# A nanobody against a Chryseolinea lipocalin-like domain: design review

The nanobody covered a mixed surface on the lipocalin-like domain-containing protein from Chryseolinea. Helices and strands supplied a hydrophobic patch, and the loops around it were rich in aspartate and glutamate. All structures and binding effects described here were computed, and none was tested in an experiment.

Target sequence: MKRILILLLCLACRSLASGQTFNREQIIGTWTCREVAFTEPIEQTPEEMTTVEKTKRGLIGSQFIFQPNGLFLVRLPASAPTEFKELESMNNKMWHIKAKERMVFVGSLDDDLMIINVRSTNGYYYFHIQDSPLALRMERNR

Starting nanobody: QVQLVESGGGLVQAEGSLRLSCLVSGDVDSMFRMGWYRQAPGKQREFVARILPFGFTKYADSVRGRFTISKDNSKKTLYLQMGSLQPEDTAVYYCRLNRRRSYWGQGTQVTVSS

Modelled complex:
Amino acid sequence: MKRILILLLCLACRSLASGQTFNREQIIGTWTCREVAFTEPIEQTPEEMTTVEKTKRGLIGSQFIFQPNGLFLVRLPASAPTEFKELESMNNKMWHIKAKERMVFVGSLDDDLMIINVRSTNGYYYFHIQDSPLALRMERNR
Amino acid sequence: QVQLVESGGGLVQAEGSLRLSCLVSGDVDSMFRMGWYRQAPGKQREFVARILPFGFTKYADSVRGRFTISKDNSKKTLYLQMGSLQPEDTAVYYCRLNRRRSYWGQGTQVTVSS
């Protein structure tokens, strides 16, 4: 009983400490992708496994840049497959947050191109890309 | 103004193939968050396939392995290659672009005879 309560309080405290001030200032800056994780099982067909490999090559080392002026940039690693150039269509798009939902939106006033749920666990930050199986472990640079 | 126009439907024998196209026109920067749905007579519209960010795809269990979703960004066209068609695939097929609101095409009829 006491161990379970302490564990729950520790989880709540860690959660609160990690995410209790989700605001624009916390998002501003350069975020580098260090790892690609999946939020659901991936089919082990040759096609899906090729996509997994391409996604890791395209995203590990990529930078998501949230500028103070409200513009978004993505910089892809040199290893990025050609089809990842489509992400550059998001360059110079606007970004904003919904703090209560812990969401970041990239797009225009009428067109949300990418929606990111920002999560934290065990001291790491994850960008969960909405409508995808991806959770990107991100590291903020100053 | 976004418009979606489906084409490629028709009558086909069981085990046959069809390729559906969805032309996207209007002020659209990208083809993220698009998919195919279908509605058989007397049934609710159901998910068929969706193209996900970064090249991932998702399929309804009933079509997995038989249908392939793809896109051509330069032609602003979403495709659904349908193989091993069965009478149960008979439906009106709709293209969807999911943004702040959903945009739908007019639909294209697919009829699979036994």
């Amino acid at each position: 009983m006491k161990r379970i309560l302490i564990l729950l309080l520790c989880l709540a405290c860690r959660s609160l400490a990690s995410g209790q001030t989700f605001n624009r200032e916390q998002i501003i800056g350069t975020w580098t992708c260090r790892e690609v994780a999946f939020t659901e099982p991936i089919e082990q067909t040759p096609e899906e496994m090729t996509t997994v490999e391409k996604t890791k090559r395209g995203l590990i080392g990529s930078q998501f840049i949230f500028q103070p002026n409200g513009l978004f940039l993505v910089r892809l690693p040199a290893s990025a497959p050609t089809e990842f150039k489509e992400l550059e269509s998001m360059n110079n798009k606007m970004w904003h947050i919904k703090a209560k939902e812990r969401m970041v939106f990239v797009g225009s006033l009428d067109d949300d191109l990418m929606i990111i749920n920002v999560r934290s666990t065990n001291g790491y930050y994850y960008f969960h890309i909405q409508d995808s199986p991806l959770a990107l472990r991100m590291e903020r640079n100053r | 103004q976004v418009q979606l126009v489906e084409s490629g439907g028709g009558l086909v024998q069981a085990e046959g193939s069809l390729r559906l196209s969805c032309l996207v026109s209007g002020d659209v920067d990208s083809m993220f968050r698009m998919g195919w749905y279908r509605q058989a007579p007397g049934k609710q519209r159901e998910f068929v396939a969706r193209i996900l960010p970064f090249g991932f795809t998702k399929y309804a269990d009933s079509v997995r392995g038989r249908f392939t979703i793809s896109k051509d960004n330069s032609k602003k066209t979403l495709y659904l290659q349908m193989g091993s068609l069965q009478p149960e695939d008979t439906a009106v097929y709709y293209c969807r672009l999911n943004r702040r609101r959903s945009y739908w095409g007019q639909g294209t009829q697919v009829t699979v005879s036994s």

Numbering runs sequentially along each chain and follows no antibody scheme. In the starting model, the binder's CDR2 laid F54 and F56 on the hydrophobic patch, and F32 of CDR1 rested against target E86 and M90. Binder R33, K58, R99 and R100 paired with target D131, E40, D111 and D112, respectively. Each step applied its replacements to the current lead, meaning the best design up to that point.

## The charged rim and the hydrophobic patch

In step 1, K58->R in CDR2 was predicted to improve binding. The lysine had formed a salt bridge with target E40, which the arginine kept while also pairing with E48. Its broad guanidinium group probably made it easier to span these carboxylates. Nearby, binder F56 came into contact with E48 as well. R58 was carried forward.

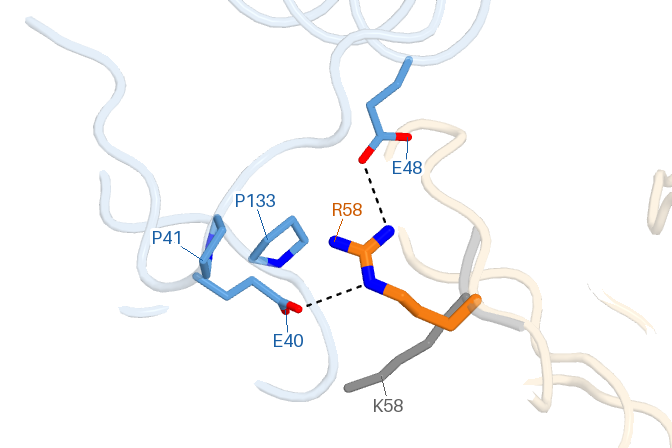
K58->R beside target E40 and E48, with the old side chain in gray, the new one in orange and target residues in blue. These views use one predicted model apiece and draw its polar contacts as dashes; the description keeps to bonds found in a majority of the models.

Step 2, D29->T in CDR1, left predicted binding about the same. The aspartate's salt bridge with target K93 gave way to simple packing between threonine and that lysine. The charge pair may have been worth little, as is common where water competes for both partners. The current lead kept D29.

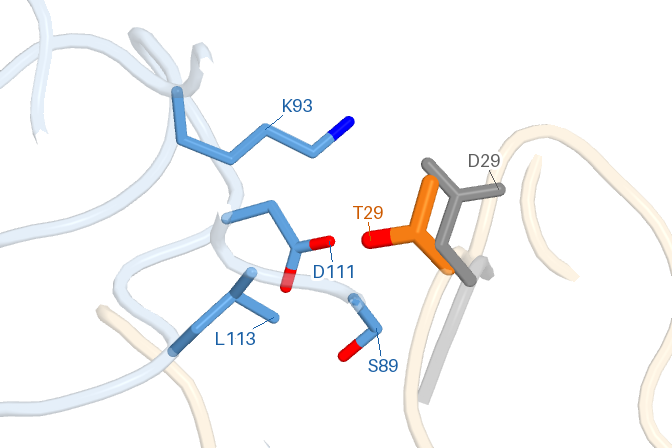
D29->T with target S89, K93, D111 and L113.

With F56->V in step 3, the design was expected to be a weaker binder. The CDR2 phenylalanine had reached target F38, the helix residues E48, T51, V52 and T55, and also P133 and L134. Valine held only P133 and L134. Although hydrophobic, it was apparently too short to span this part of the patch, and it was dropped.

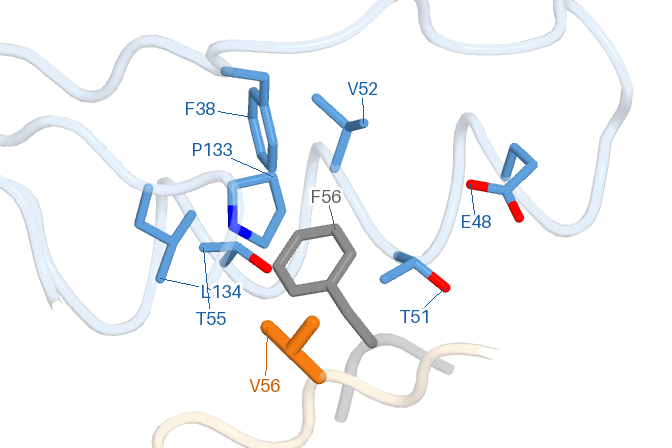
F56->V among target F38, T51, V52, T55, P133 and L134.

Step 4 made R99->N in CDR3 and scored about level with the current lead. Asparagine stayed against target D111 and formed a hydrogen bond where arginine had formed a salt bridge. At this stage, a neutral polar contact seemed able to stand in for the charged one. R99 remained.

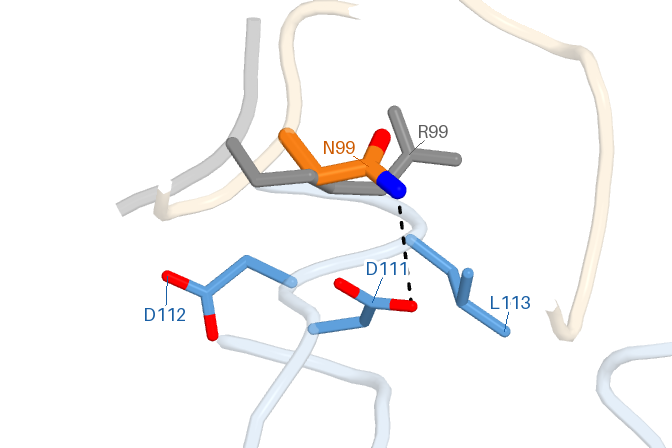
R99->N next to target D111, D112 and L113.

## CDR2 at the S132 loop and the adjoining patch

L52->D, in step 5, made the nanobody more likely to bind, by the model. Leucine had only grazed target D131 and P133, whereas aspartate sat against S132 and formed a hydrogen bond with it. New hydrogen bonds also linked binder R33 to target Q130 and binder N98 to target D131. A short hydrogen-bond acceptor plausibly suited the serine hydroxyl better than a loosely placed hydrocarbon, despite the acidic neighbor. This design became the current lead.

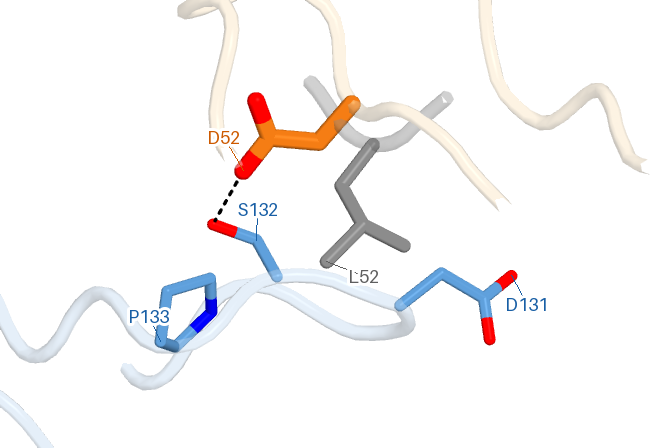
L52->D at target D131, S132 and P133.

Step 6 combined R50->P + F54->N, and predicted binding was far weaker. R50 had made marginal contact with target D131, and proline made no lasting contact. At position 54, asparagine still touched target L59, L87 and L134 but lost F84. Placing an amide among leucines was probably costly, and proline may have strained the binder's backbone, but the two effects could not be separated. Neither replacement was kept.

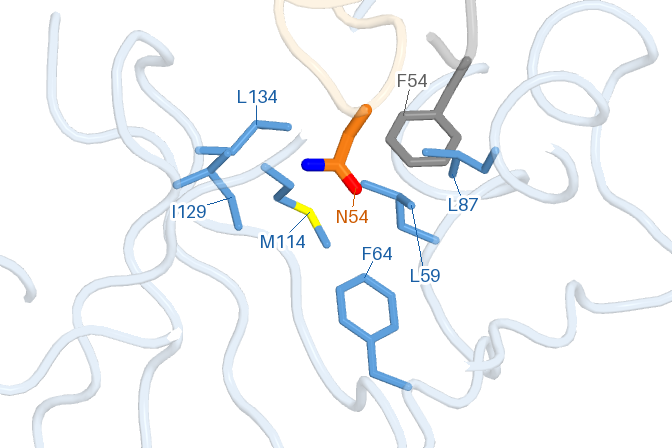
F54->N near target L59, L87 and L134, with the old binder laid onto the new pose.

## The E86 helix and the D111 loop

In step 7, F32->L + G55->Y scored below the current lead. In CDR1, leucine retained the phenylalanine's contacts with target E86 and M90 but gave up L87 and L113. In CDR2, where glycine had scarcely met target T51, tyrosine leaned on E83 and formed a hydrogen bond with E86. Lost hydrophobic packing may have outweighed those additions, or the tyrosine may itself have fitted poorly. The pair was set aside.

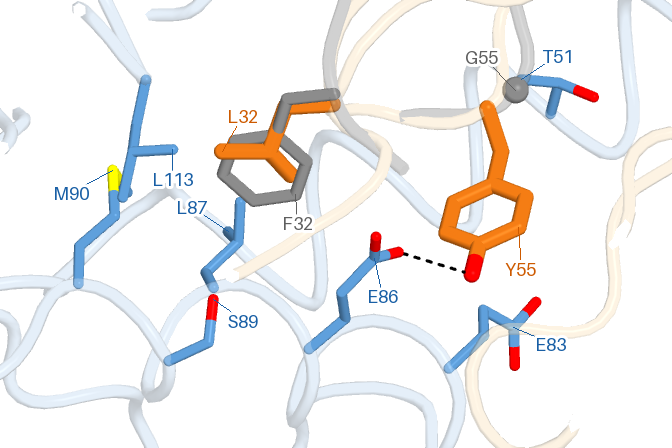
F32->L + G55->Y with target E83, E86, L87, M90 and L113.

Step 8, R99->H, was predicted to impair binding. Histidine exchanged the salt bridge with target D111 for a hydrogen bond and no longer touched D112. Loss of charge alone was an unlikely explanation, since asparagine had been tolerated on an earlier lead. The cost may have arisen nearby, where the hydrogen bonds from binder R33 to target Q130 and from binder N98 to target D131 disappeared. Arginine stayed.

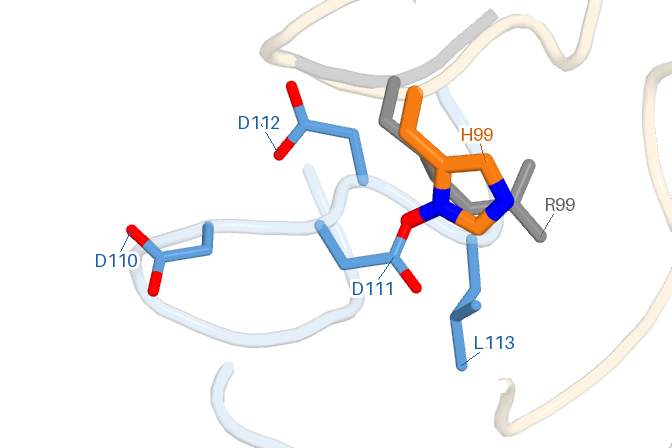
R99->H beside target D110, D111, D112 and L113.

After F32->A in step 9, the model rated the design less likely to bind. The ring had lain across target E86, L87, M90 and L113, while alanine found no consistent partner. CDR1 adjusted, with binder M31 meeting target L87 and binder R33 losing its hydrogen bond to the backbone of target D112. This single replacement suggested that bulk at position 32 was useful, and F32 was retained.

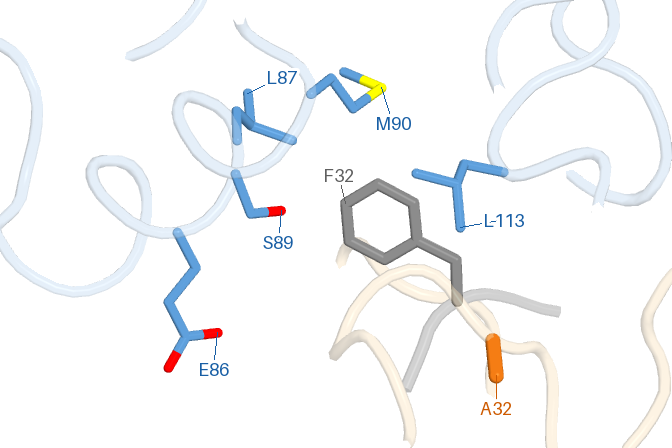
F32->A facing target E86, L87, M90 and L113.

G55->V, in step 10, made no appreciable difference to predicted binding. Valine settled against target T51, E83 and F84, where glycine had offered almost nothing, but the neighboring binder F56 lost touch with target I42. The gain and loss may have offset each other, and the current lead kept its glycine.

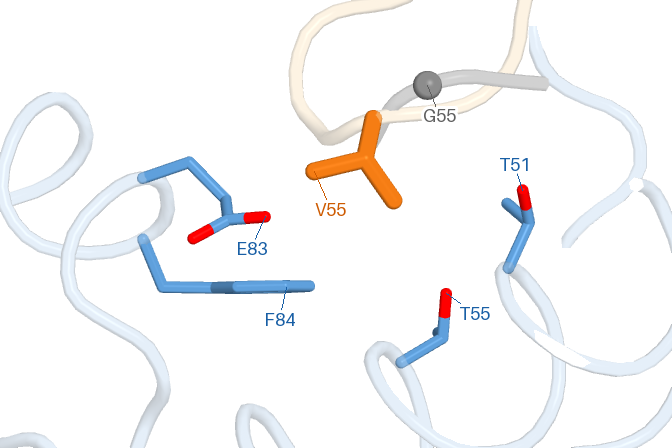
G55->V with target T51, T55, E83 and F84.

## The hydrophobic patch and its polar neighbors

Step 11 introduced D52->E + F56->L, giving what was expected to be a weaker binder. The longer glutamate lay along target D131, S132 and P133 without the aspartate's hydrogen bond to S132. Leucine preserved contact with target T51, P133 and L134 but lost F38, I42, V52 and T55. Either change could have been responsible, although the reduced coverage resembled that seen with valine at position 56. Both were discarded.

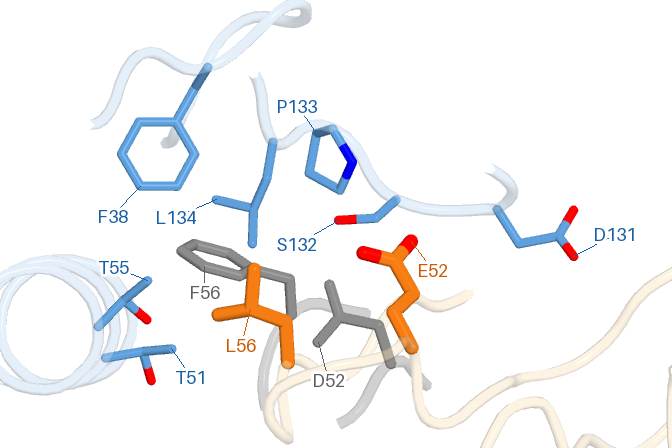
D52->E + F56->L with target F38, T51, T55, S132, P133 and L134.

In step 12, F56->H scored below the current lead. Histidine kept the phenylalanine's contacts apart from target I42, and it added hydrogen bonds to E48 and T55. A ring of similar reach was therefore not enough in the model. The polar imidazole probably paid more to shed water than those bonds returned, and F56 stayed in place.

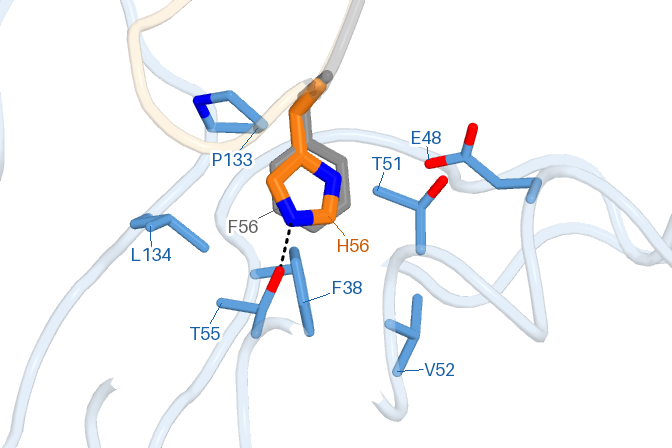
F56->H among target F38, E48, V52, T55 and L134.

Step 13, R33->K + F54->Q, was predicted to impair binding severely. The model could not place the nanobody reliably, so no new contacts could be assigned. R33 had paired with target D131, touched I115 and formed hydrogen bonds with Q130 and the D112 backbone. F54 had rested on target L59, F84, L87 and L134. Lysine offers fewer hydrogen-bonding directions than arginine, and glutamine is a poor match for a nonpolar surface, so both may have contributed. Neither was carried forward.

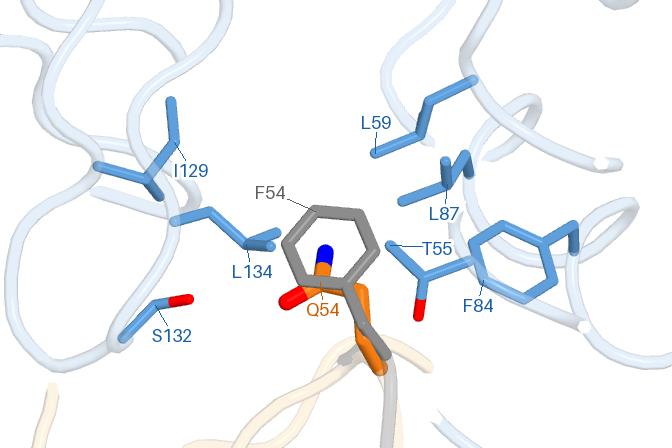
F54->Q with target L59, F84, L87, I129 and L134.

## Around target D131 and P133

With V28->Y + R50->Y in step 14, predicted binding was far stronger. Position 28 in CDR1 had no stable target contact before or after. In CDR2, Y50 lay against target D131 and formed a hydrogen bond with its backbone, where arginine had only brushed that residue. CDR1 contacts also changed: binder D29 left target K93 for S89 and L113, and binder M31 met target M90. The direct contacts pointed to Y50, but an indirect effect of Y28 on its loop could not be excluded. Both tyrosines entered the current lead.

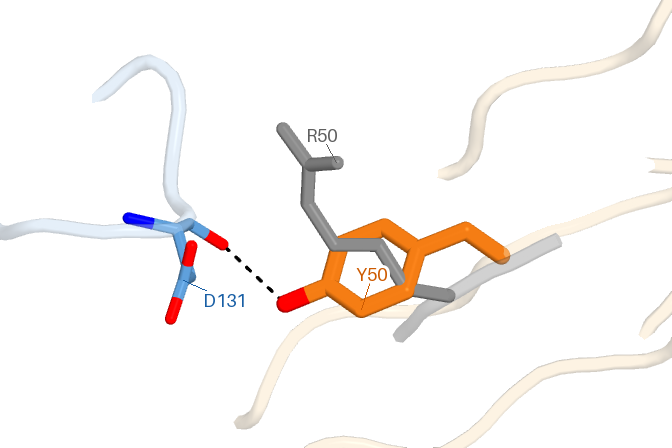
R50->Y beside target D131.

F56->K, in step 15, left the design far less likely to bind, by the model. Lysine formed a salt bridge with target E48 and still touched F38 and P133, but it lost I42, T51, V52, T55 and L134, and the nanobody shifted on the target. A charge pair at the rim apparently could not repay the loss of nonpolar packing. The replacement was rejected.

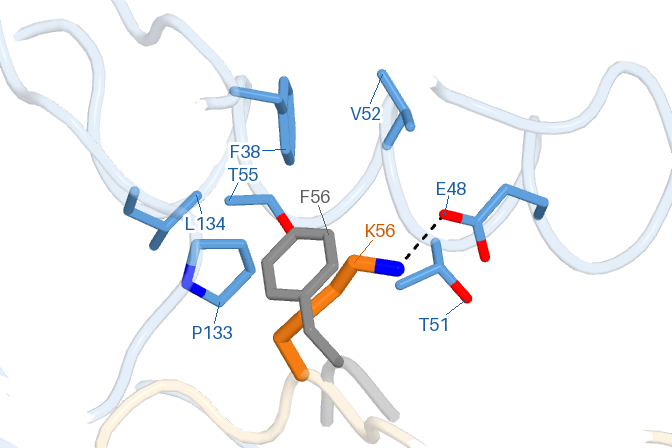
F56->K with target F38, E48, T51, V52, T55, P133 and L134.

Step 16, Y50->I, scored far below the current lead. Isoleucine lost both the packing against target D131 and the hydrogen bond to its backbone. A main-chain hydrogen bond between binder R99 and target D112 also vanished. Because Y28 was still present, this result showed that Y50 mattered to the prediction in its own right, probably because its long ring delivered a hydroxyl to the target backbone. Y50 was kept.

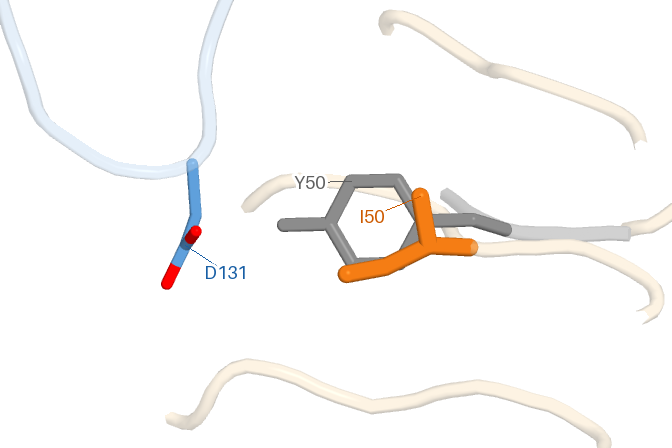
Y50->I beside target D131.

Step 17 paired D52->Y + F54->I, and the result was expected to be a much weaker binder. Tyrosine spread over target D131, S132 and P133 but lacked the hydrogen bond to S132, and binder Y50 lost its bond to the D131 backbone. Isoleucine touched target F84, L87 and L134, just as phenylalanine had. Crowding of the polar contacts by Y52 was a plausible cause, though a poorer fit of I54 remained possible. The current lead was unchanged.

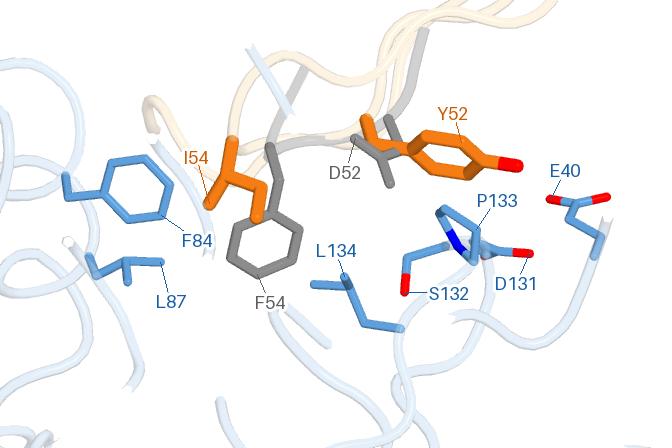
D52->Y + F54->I with target F84, L87, D131, S132, P133 and L134.

## CDR1 and CDR3 at the acidic edges

In step 18, S30->H + R99->G made predicted binding much weaker. Histidine in CDR1 rested against target E86, as serine had. Glycine in CDR3 hardly reached the acidic loop, giving up the arginine's packing and salt bridge with target D111 and its main-chain hydrogen bond with D112. Removing the side chain may have loosened CDR3, although neither replacement was tried alone. Both were dropped.

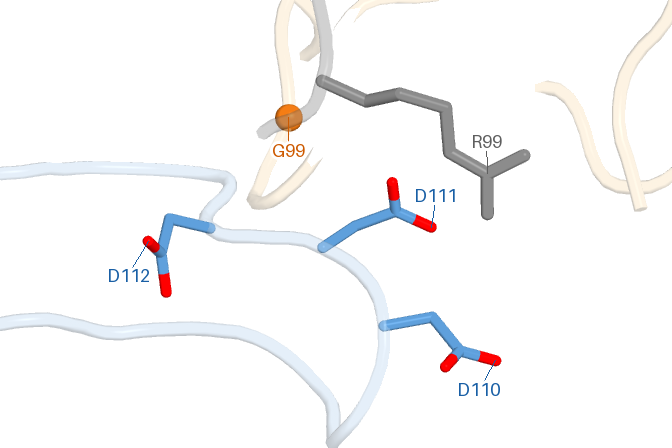
R99->G next to target D110, D111 and D112.

## The interface as a whole

The best design was the one from step 14, which carried V28->Y + R50->Y + L52->D + K58->R and was predicted to bind far more strongly than the starting nanobody. Its interface was modeled with confidence. R58 was no longer among its steady contacts, and target E48 instead formed hydrogen bonds with binder T57.

Final nanobody: QVQLVESGGGLVQAEGSLRLSCLVSGDYDSMFRMGWYRQAPGKQREFVAYIDPFGFTRYADSVRGRFTISKDNSKKTLYLQMGSLQPEDTAVYYCRLNRRRSYWGQGTQVTVSS

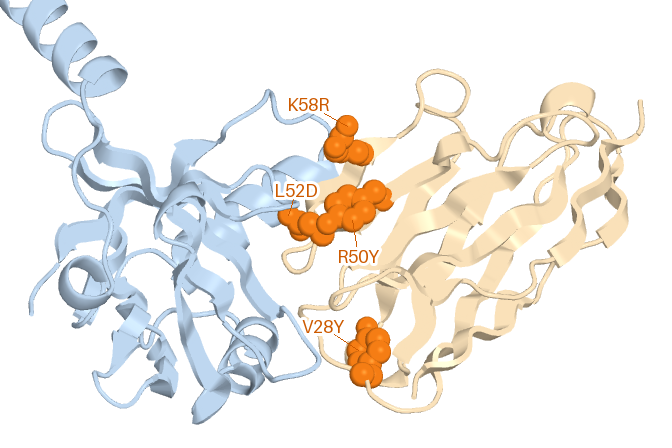
The whole final complex, with the target in pale blue, the binder in pale orange and the side chains that differ from the start as orange spheres.

On the hydrophobic patch, the predictions favored large nonpolar rings. The evidence was clearest for binder F56, which scored above valine, histidine and lysine in single replacements. F32 scored above alanine. F54 also looked worth keeping, although it was only ever changed together with another residue.

At the target's D131 and S132, the predictions favored well-placed hydrogen bonds: binder Y50 to the backbone and a short D52 to the serine. Along the acidic rim, arginine was preferred to lysine at binder position 58 when tested, while R33, R99 and R100 held salt bridges in the final model. Position 99 tolerated asparagine but not histidine, and D29->T and G55->V were about neutral.

The changes to avoid, by the model, were shrinking F32 or F56, putting polar or charged groups on the hydrophobic patch, and giving up the hydrogen bonds of Y50 and D52. Overall, the predictions favored a binder that kept the patch covered with aromatic side chains and made its polar contacts around the edge.